Minibinder design against desulfoferrodoxin

Target, desulfoferrodoxin from Bacillota: MDPKLFYQCNDCNAVLLELNGTLTQYCNHSQTLLAPNTVDATKEKHLPVLVFSDHQLQVKVGSIPHPMTTDHSILWIFVQTRNGGQYVQLTPEHPPEVFFTVESLDVIRVYAYCDVHGLWMVNNAELDYEEIVCSPEFPQGCIE

Starting binder: SRIDSVRIDGKIHPVLRQFPYEEEPGKWIWLLRLQHPDTGETHEYVLIRYRDPSGRTRYRLKKRRQHSQ

Predicted complex (target, then binder):
């Protein structure tokens, strides 16, 4: 199930972050869940790329740099962590990347928002990892 | 309640750090730092606990690559 973190206002297109509870709709301010990774656009330019180093996360959008123009750009990047998150707004003419001070074991998801192609997200736990074969003969498999 | 160690290739790797969270009902993820018992080297892993279509609890273990291809 995709996370239900961001919503978009139907009237003004503002993106809203749900911190706790459920957003309440108003007249003139009804919102729709903003589902990540749903727009048919080039994944190589939109999916965040994560590069971890000691106490630092470099987020690039994407493996091929996204355009950064007034009419077509990545507007912001959000890193969801264990106990919160970090938000950085981007402007046109800047590279589509941000450096965060964060521990690799605290990162759950990273989001990037394109003003034309919507919300994009990667799960840190679903990134390119080497699969380890666990023995099926133990009650917990790999767990002792 | 917490995971104390993980067996990989017949060797017990102590868990140095862990962050469990429920990704969705019935699917749990642990972000782990494990220590190799022979070399002392540390590496980051993901452990996923889920239910298969038959309702049995299953685990997957993945090791973080330092460089993606």
């Amino acid at each position: 199930m995709d996370p239900k973190l961001f919503y978009q206002c139907n009237d003004c297109n503002a993106v809203l972050l749900e911190l706790n509870g459920t957003l309440t709709q108003y007249c003139n301010h009804s919102q729709t869940l903003l589902a990540p990774n749903t727009v048919d656009a080039t994944k190589e330019k939109h999916l965040p790329v994560l590069v971890f180093s000691d106490h630092q996360l470099q987020v690039k959008v994407g493996s091929i740099p996204h355009p950064m123009t007034t009419d077509h750009s990545i507007l912001w990047i959000f890193v969801q962590t264990r106990n919160g998150g970090q938000y950085v707004q981007l402007t046109p003419e800047h590279p589509p990347e941000v450096f965060f001070t964060v521990e690799s074991l605290d990162v759950i998801r990273v989001y990037a928002y394109c003003d034309v192609h919507g919300l994009w997200m990667v799960n840190n736990a679903e990134l390119d990892y080497e699969e380890i074969v666990c023995s099926p003969e133990f009650p917990q498999g790999c767990i002792e | 309640s917490r995971i104390d160690s993980v067996r990989i290739d017949g060797k017990i790797h102590p868990v140095l750090r862990q962050f469990p969270y429920e990704e969705e009902p019935g699917k749990w993820i642990w972000l782990l730092r494990l220590q190799h018992p022979d070399t002392g080297e540390t590496h980051e892993y993901v452990l996923i606990r889920y239910r298969d279509p038959s309702g049995r609890t299953r685990y997957r273990l993945k090791k973080r690559r330092q460089h993606s291809q």

All structures and binding effects described here came from computation, and none was measured.

Variant 1. S68K replaced a serine in the binder's C-terminal tail that had no lasting contact with the target. The substitution was predicted to be neutral. The lysine found no partner either, and the starting design remained the incumbent.

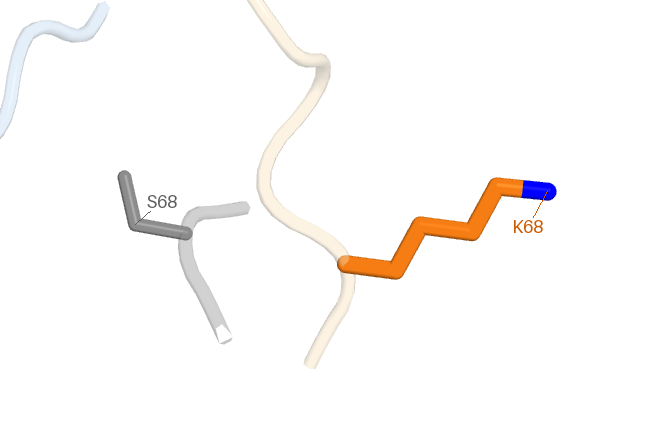
S68K, with the old binder overlaid on the new pose and the old side chain in gray and the new in orange; target residues, blue in these close-ups, are too distant to appear. Dashes in these pictures mark polar contacts in a single prediction; the discussion ignores those that don't recur across predictions.

Variant 2. D9N changed a loop residue away from the interface, and E23L changed a third-strand glutamate that formed a salt bridge with target R109 but lay near the like charge of target E126. Predicted binding was improved, and this variant became the incumbent. L23 lay against target N123 and E126 and made a backbone hydrogen bond with R109, while N9 touched nothing. Relief of charge repulsion may have outweighed the lost salt bridge, although neither substitution was tested alone.

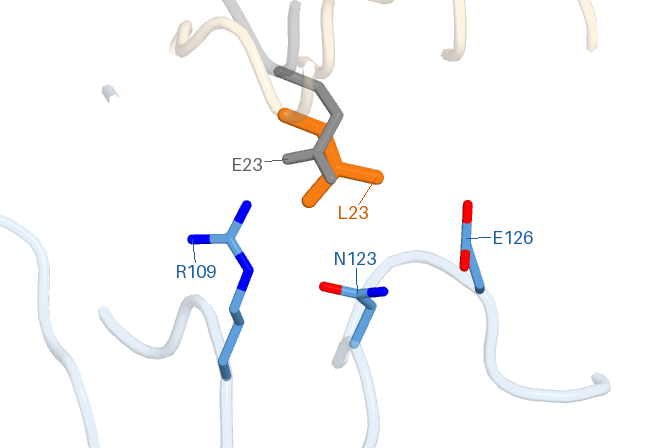
E23L with target R109, N123 and E126.

Variant 3. R58E reversed a sixth-strand charge that had no target partner, and R65M replaced a tail arginine resting against target E130. Predicted affinity was essentially unchanged, so the incumbent stayed. M65 touched target D128 and E130 and formed a main-chain hydrogen bond with D128, while E58 remained unengaged. The added contacts brought no evident net benefit.

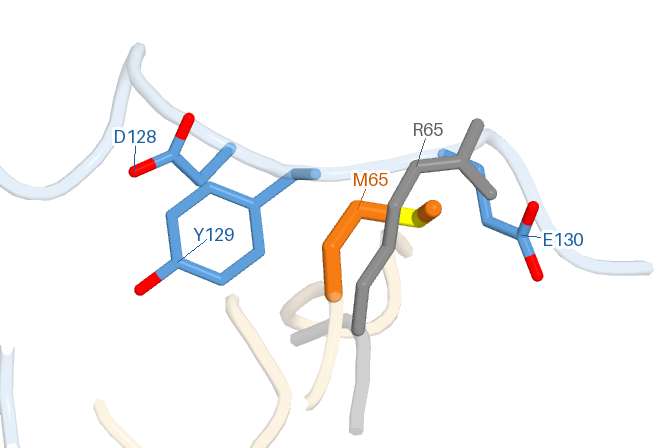
R65M with target D128, Y129 and E130.

Variant 4. E44D shortened a fifth-strand residue that hydrogen-bonded to target S104 and touched L105. R64K replaced an arginine at the start of the tail that contacted target F52 and Y129, hydrogen-bonding to the latter. The pair was predicted to be beneficial and was carried forward. D44 kept only the L105 contact, and K64 lay against target D128 and Y129. Elsewhere, binder Q18 gained a backbone hydrogen bond with target R82, binder L31 reached target A125, and binder R65 formed a salt bridge with target E130. Since both substituted sites lost hydrogen bonds, the gain may have come from a better overall seating of the binder.

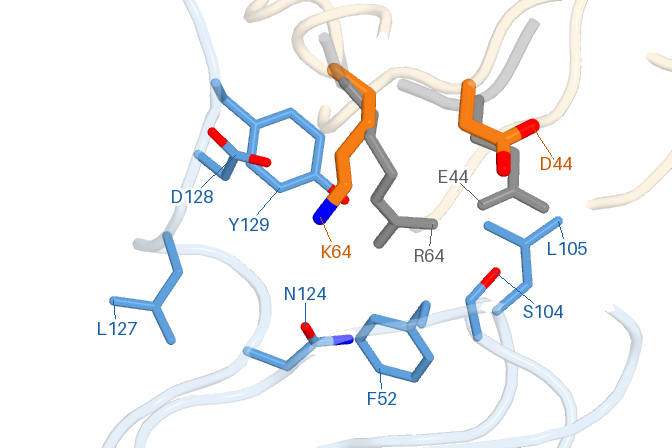
R64K and E44D with target F52, S104, L105, D128 and Y129.

Variant 5. L23E and K64R restored two starting residues. In the incumbent, L23 contacted target R109 and N123, and K64 contacted target D128 and Y129. Predicted affinity decreased sharply, and the variant was dropped. E23 regained the R109 salt bridge and hydrogen-bonded to target M1 and N123, and R64 returned to F52 and Y129. However, binder Q18, F19 and E24 lost contacts with target R82, D106 and M1, respectively. The new polar bonds apparently did not compensate, and the two reversions could not be judged separately.

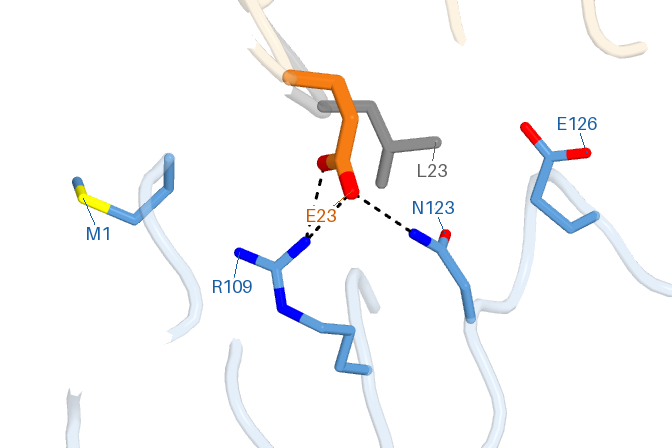
L23E with target M1, R109, N123 and E126.

Variant 6. T39S removed a methyl group from a binder loop that did not engage the target. Predicted binding was about the same, and the incumbent was retained. S39 also stayed clear of the target, and a lost contact between binder E24 and target M1 had no apparent cost.

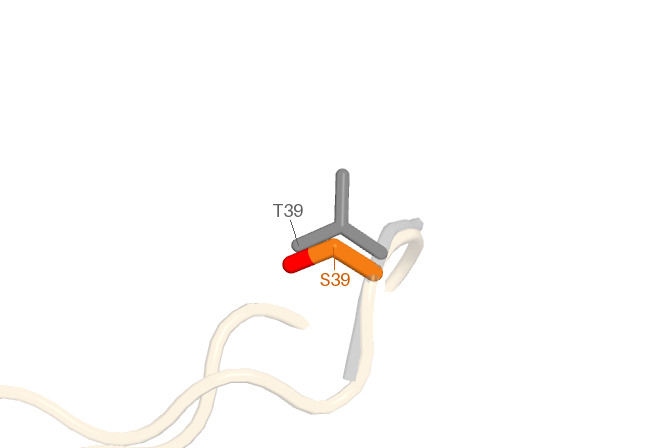
T39S, with no target residue near enough to draw.

Variant 7. V6M lengthened a first-strand residue that grazed target F138. L61I altered a sixth-strand leucine that paired its backbone with target I132 and nestled against I132, C134 and C142. Together they were predicted to be neutral and were not kept. M6 only brushed target P139, while I61 held the backbone bond and the I132 and C134 contacts but lost C142. An aliphatic side chain of the same size seemed sufficient at position 61.

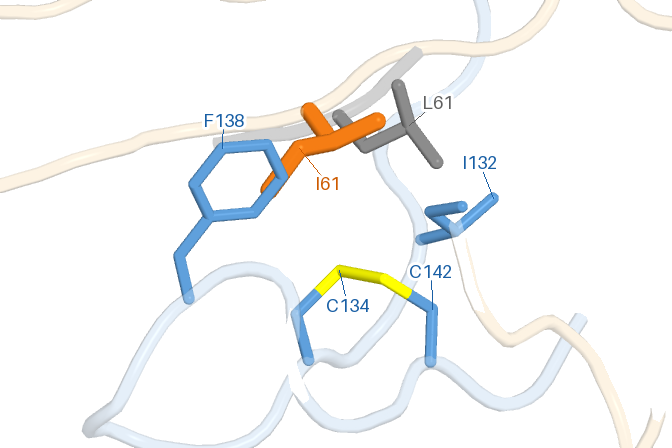
L61I with target I132, C134, F138 and C142.

Variant 8. I29Q put a polar amide in place of a fourth-strand isoleucine that sat against target A125. Predicted binding was reduced, leaving the incumbent in place. Q29 still touched A125, but the neighboring strand's contacts shifted. Binder Y21 reached target Q80 and R82, binder F19 traded target I108 for L105, and binder Q18 and L23 lost their backbone hydrogen bonds. An alanine's methyl group offers an amide no polar partner, which probably made isoleucine the better match.

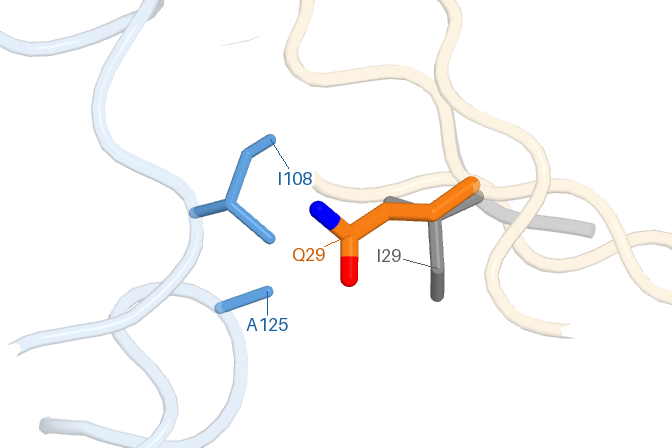
I29Q with target I108 and A125.

Variant 9. F19D replaced a third-strand ring that contacted target R82, D106 and I108, and L31F enlarged a fourth-strand leucine touching target L105 and A125. The combination was predicted to be strongly deleterious and was discarded. D19 formed a salt bridge with R82 but gave up D106 and I108, F31 kept both of the leucine's partners, and binder Q18 lost its bond to R82. Lost nonpolar contact at 19, crowding at 31, or both could have been responsible.

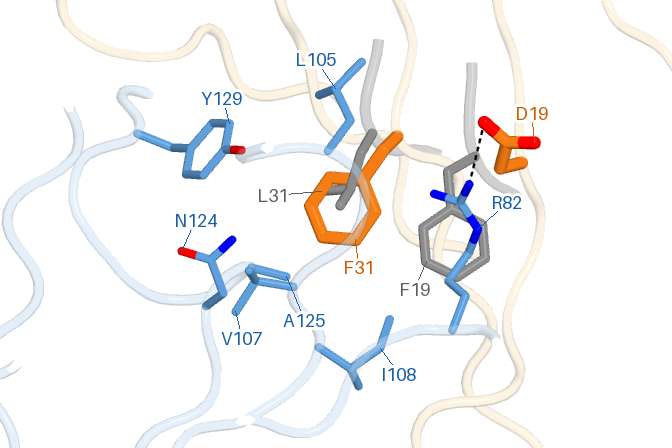
L31F and F19D with target R82, L105, I108 and A125.

Variant 10. Y21F removed the hydroxyl from a third-strand tyrosine lying on target I108. Predicted affinity held steady, and the incumbent kept its tyrosine. F21 made the same contact, suggesting that the ring did the work.

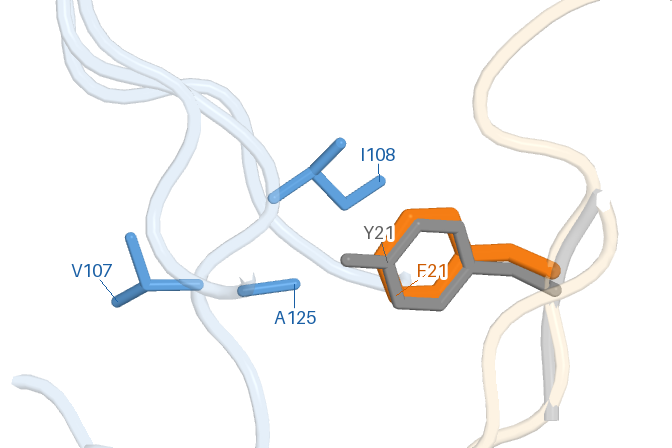
Y21F with target V107, I108 and A125.

Variant 11. L31F was made alone, again replacing the leucine that touched target L105 and A125. Predicted binding was greatly reduced, and the incumbent stood. F31 kept only A125, binder Y21 picked up hydrogen bonds to target Q80 and R109, and binder Q18, F19 and E24 all lost contacts. The ring was probably too bulky to let the sheet settle against the target. This substitution could have accounted for the outcome of variant 9, leaving the effect of F19D unknown.

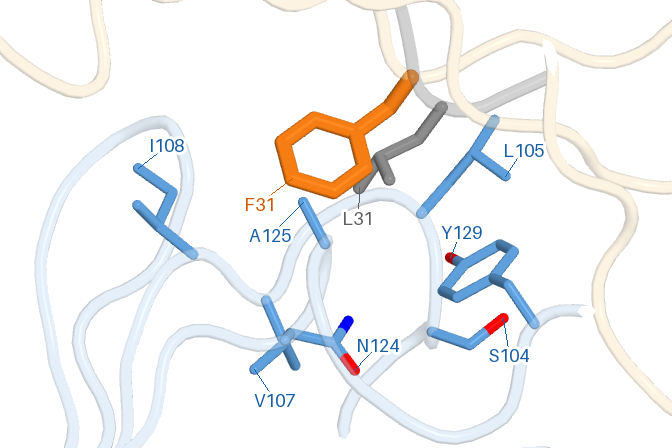
L31F with target L105, I108, A125 and Y129.

Variant 12. Q18A truncated the third-strand residue that had a backbone hydrogen bond with target R82, and L23H replaced the leucine contacting target R109 and N123. Predicted affinity fell steeply, so neither was adopted. A18 no longer engaged the target, whereas H23 kept the leucine's contacts and added a hydrogen bond to N123. Binder L31 lost target A125, and binder R65 lost its salt bridge with target E130. Either substitution might have unsettled the fit.

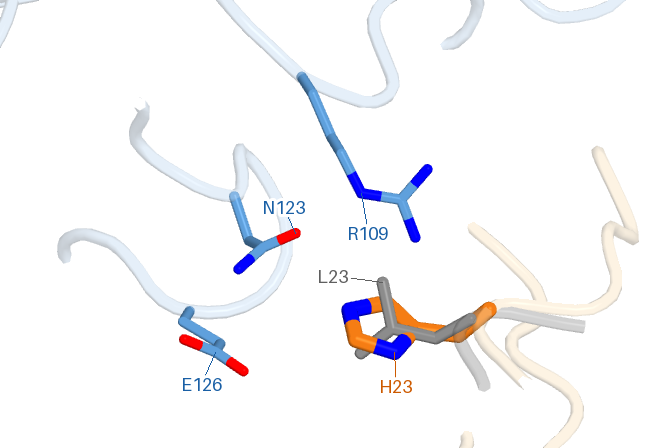
L23H with target R109, N123 and E126.

Variant 13. K64I exchanged the lysine lying against target D128 and Y129 for a branched, nonpolar residue. Predicted affinity increased, making this the new incumbent. I64 fitted against target F52, S104 and Y129. Nearby, binder R33 gained a salt bridge with target E103 and binder D44 a hydrogen bond to S104, though a few contacts elsewhere lapsed. Arginine had also reached both aromatic rings, so the advantage probably lay in covering them with a compact, uncharged side chain.

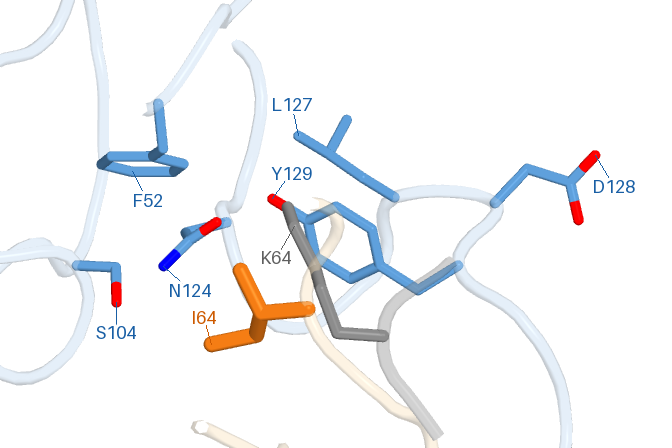
K64I with target F52, S104, D128 and Y129.

Variant 14. S5D and V6S altered the first strand, where S5 lightly brushed target residues C142 to E144 and V6 rested on C142. Predicted binding was much reduced, and the variant was set aside. Neither new residue held a target contact. The aspartate may have been repelled by target E144 and the end of the target chain, while the serine removed nonpolar surface, but their effects were not separated.

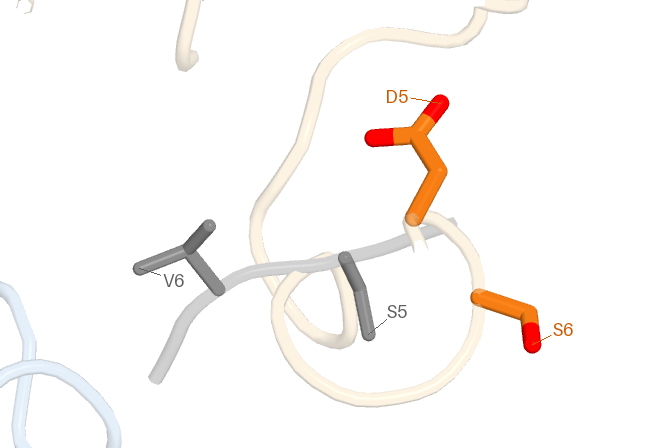
S5D and V6S, with the old binder overlaid on the new pose and no target residue near enough to draw.

Variant 15. L61M replaced the leucine against target I132 and C134, and I64Y replaced the isoleucine against target F52, S104 and Y129. The pair was predicted to be deleterious and was not carried forward. Both new residues kept those contacts, and Y64 added hydrogen bonds to target N124 and the S104 backbone. However, binder Q66 lost F52 and S104, and binder R33 lost its salt bridge with target E103. The larger tyrosine may have displaced its neighbors, although a cost from methionine could not be excluded.

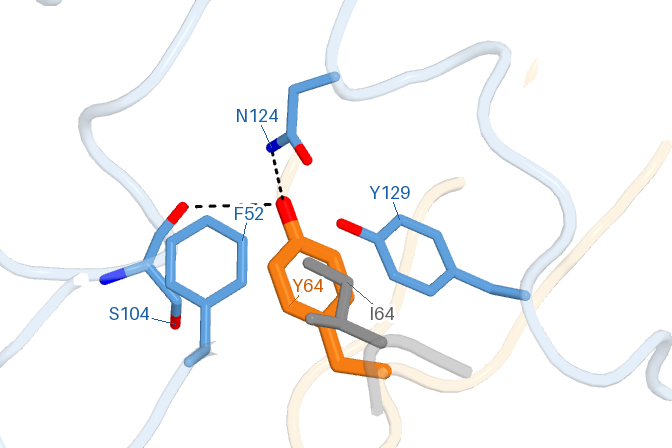
I64Y with target F52, S104, N124 and Y129.

Variant 16. R7Q neutralized a first-strand arginine that touched target G141 and formed a salt bridge with E144. L23V shortened the leucine lying against target N123 and E126. Predicted affinity decreased, and the incumbent was kept. Q7 made only a main-chain hydrogen bond with target C142, and V23 merely skimmed target M1. Losing either the charge pair or the leucine's reach could have explained the result.

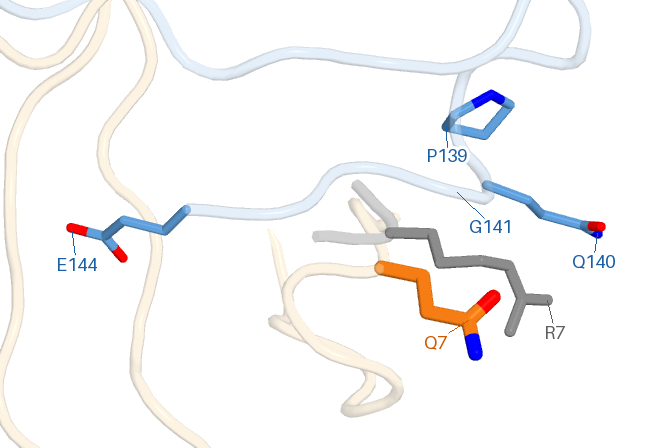
R7Q with target P139, Q140, G141 and E144.

Variant 17. L61D placed a carboxylate where the leucine contacted target I132 and C134 and paired with the I132 backbone. The substitution was predicted to be severely deleterious and was rejected. D61 still touched I132 but lost C134 and the backbone bond, and binder R60 lost its salt bridge with target E131. A charge on this nonpolar patch probably disrupted the strand pairing, which isoleucine and methionine had both preserved.

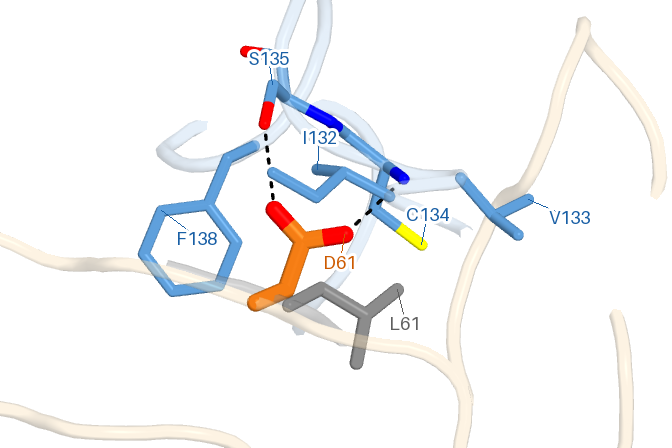
L61D with target I132, V133, C134, S135 and F138.

The best design was variant 13, which differed from the start by D9N, E23L, E44D and R64I. Its predicted binding was greatly improved over the starting design, and its interface was modelled with confidence.

Final binder: SRIDSVRINGKIHPVLRQFPYELEPGKWIWLLRLQHPDTGETHDYVLIRYRDPSGRTRYRLKKIRQHSQ

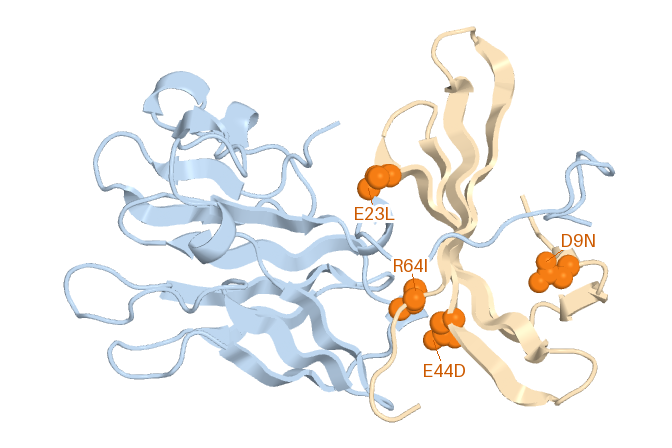
The final complex, with the target in pale blue, the binder in pale orange and the side chains that differ from the start as orange spheres.

The predictions favored a binder whose residues 61 and 63 paired backbone to backbone with target I132 and E130, with aliphatic side chains covering the target's nonpolar patches. The clearest preferences were leucine at binder position 31 against target L105, isoleucine at 29 against A125, an aliphatic residue such as leucine or isoleucine at 61 against I132 and C134, and isoleucine at 64 against F52 and Y129. Either tyrosine or phenylalanine served at 21, against target I108. Support for binder V6, R7, Q18, L23 and D44 was less direct, because they were changed only in pairs.

The predictions argued against an aromatic ring at binder position 31, an amide at 29 and an acid at 61, and more tentatively against an acidic or polar replacement at 5 and 6. Added hydrogen bonds and salt bridges often accompanied weaker predicted binding when neighboring contacts were lost, so the models appeared to favor a close overall fit above extra polar bonds.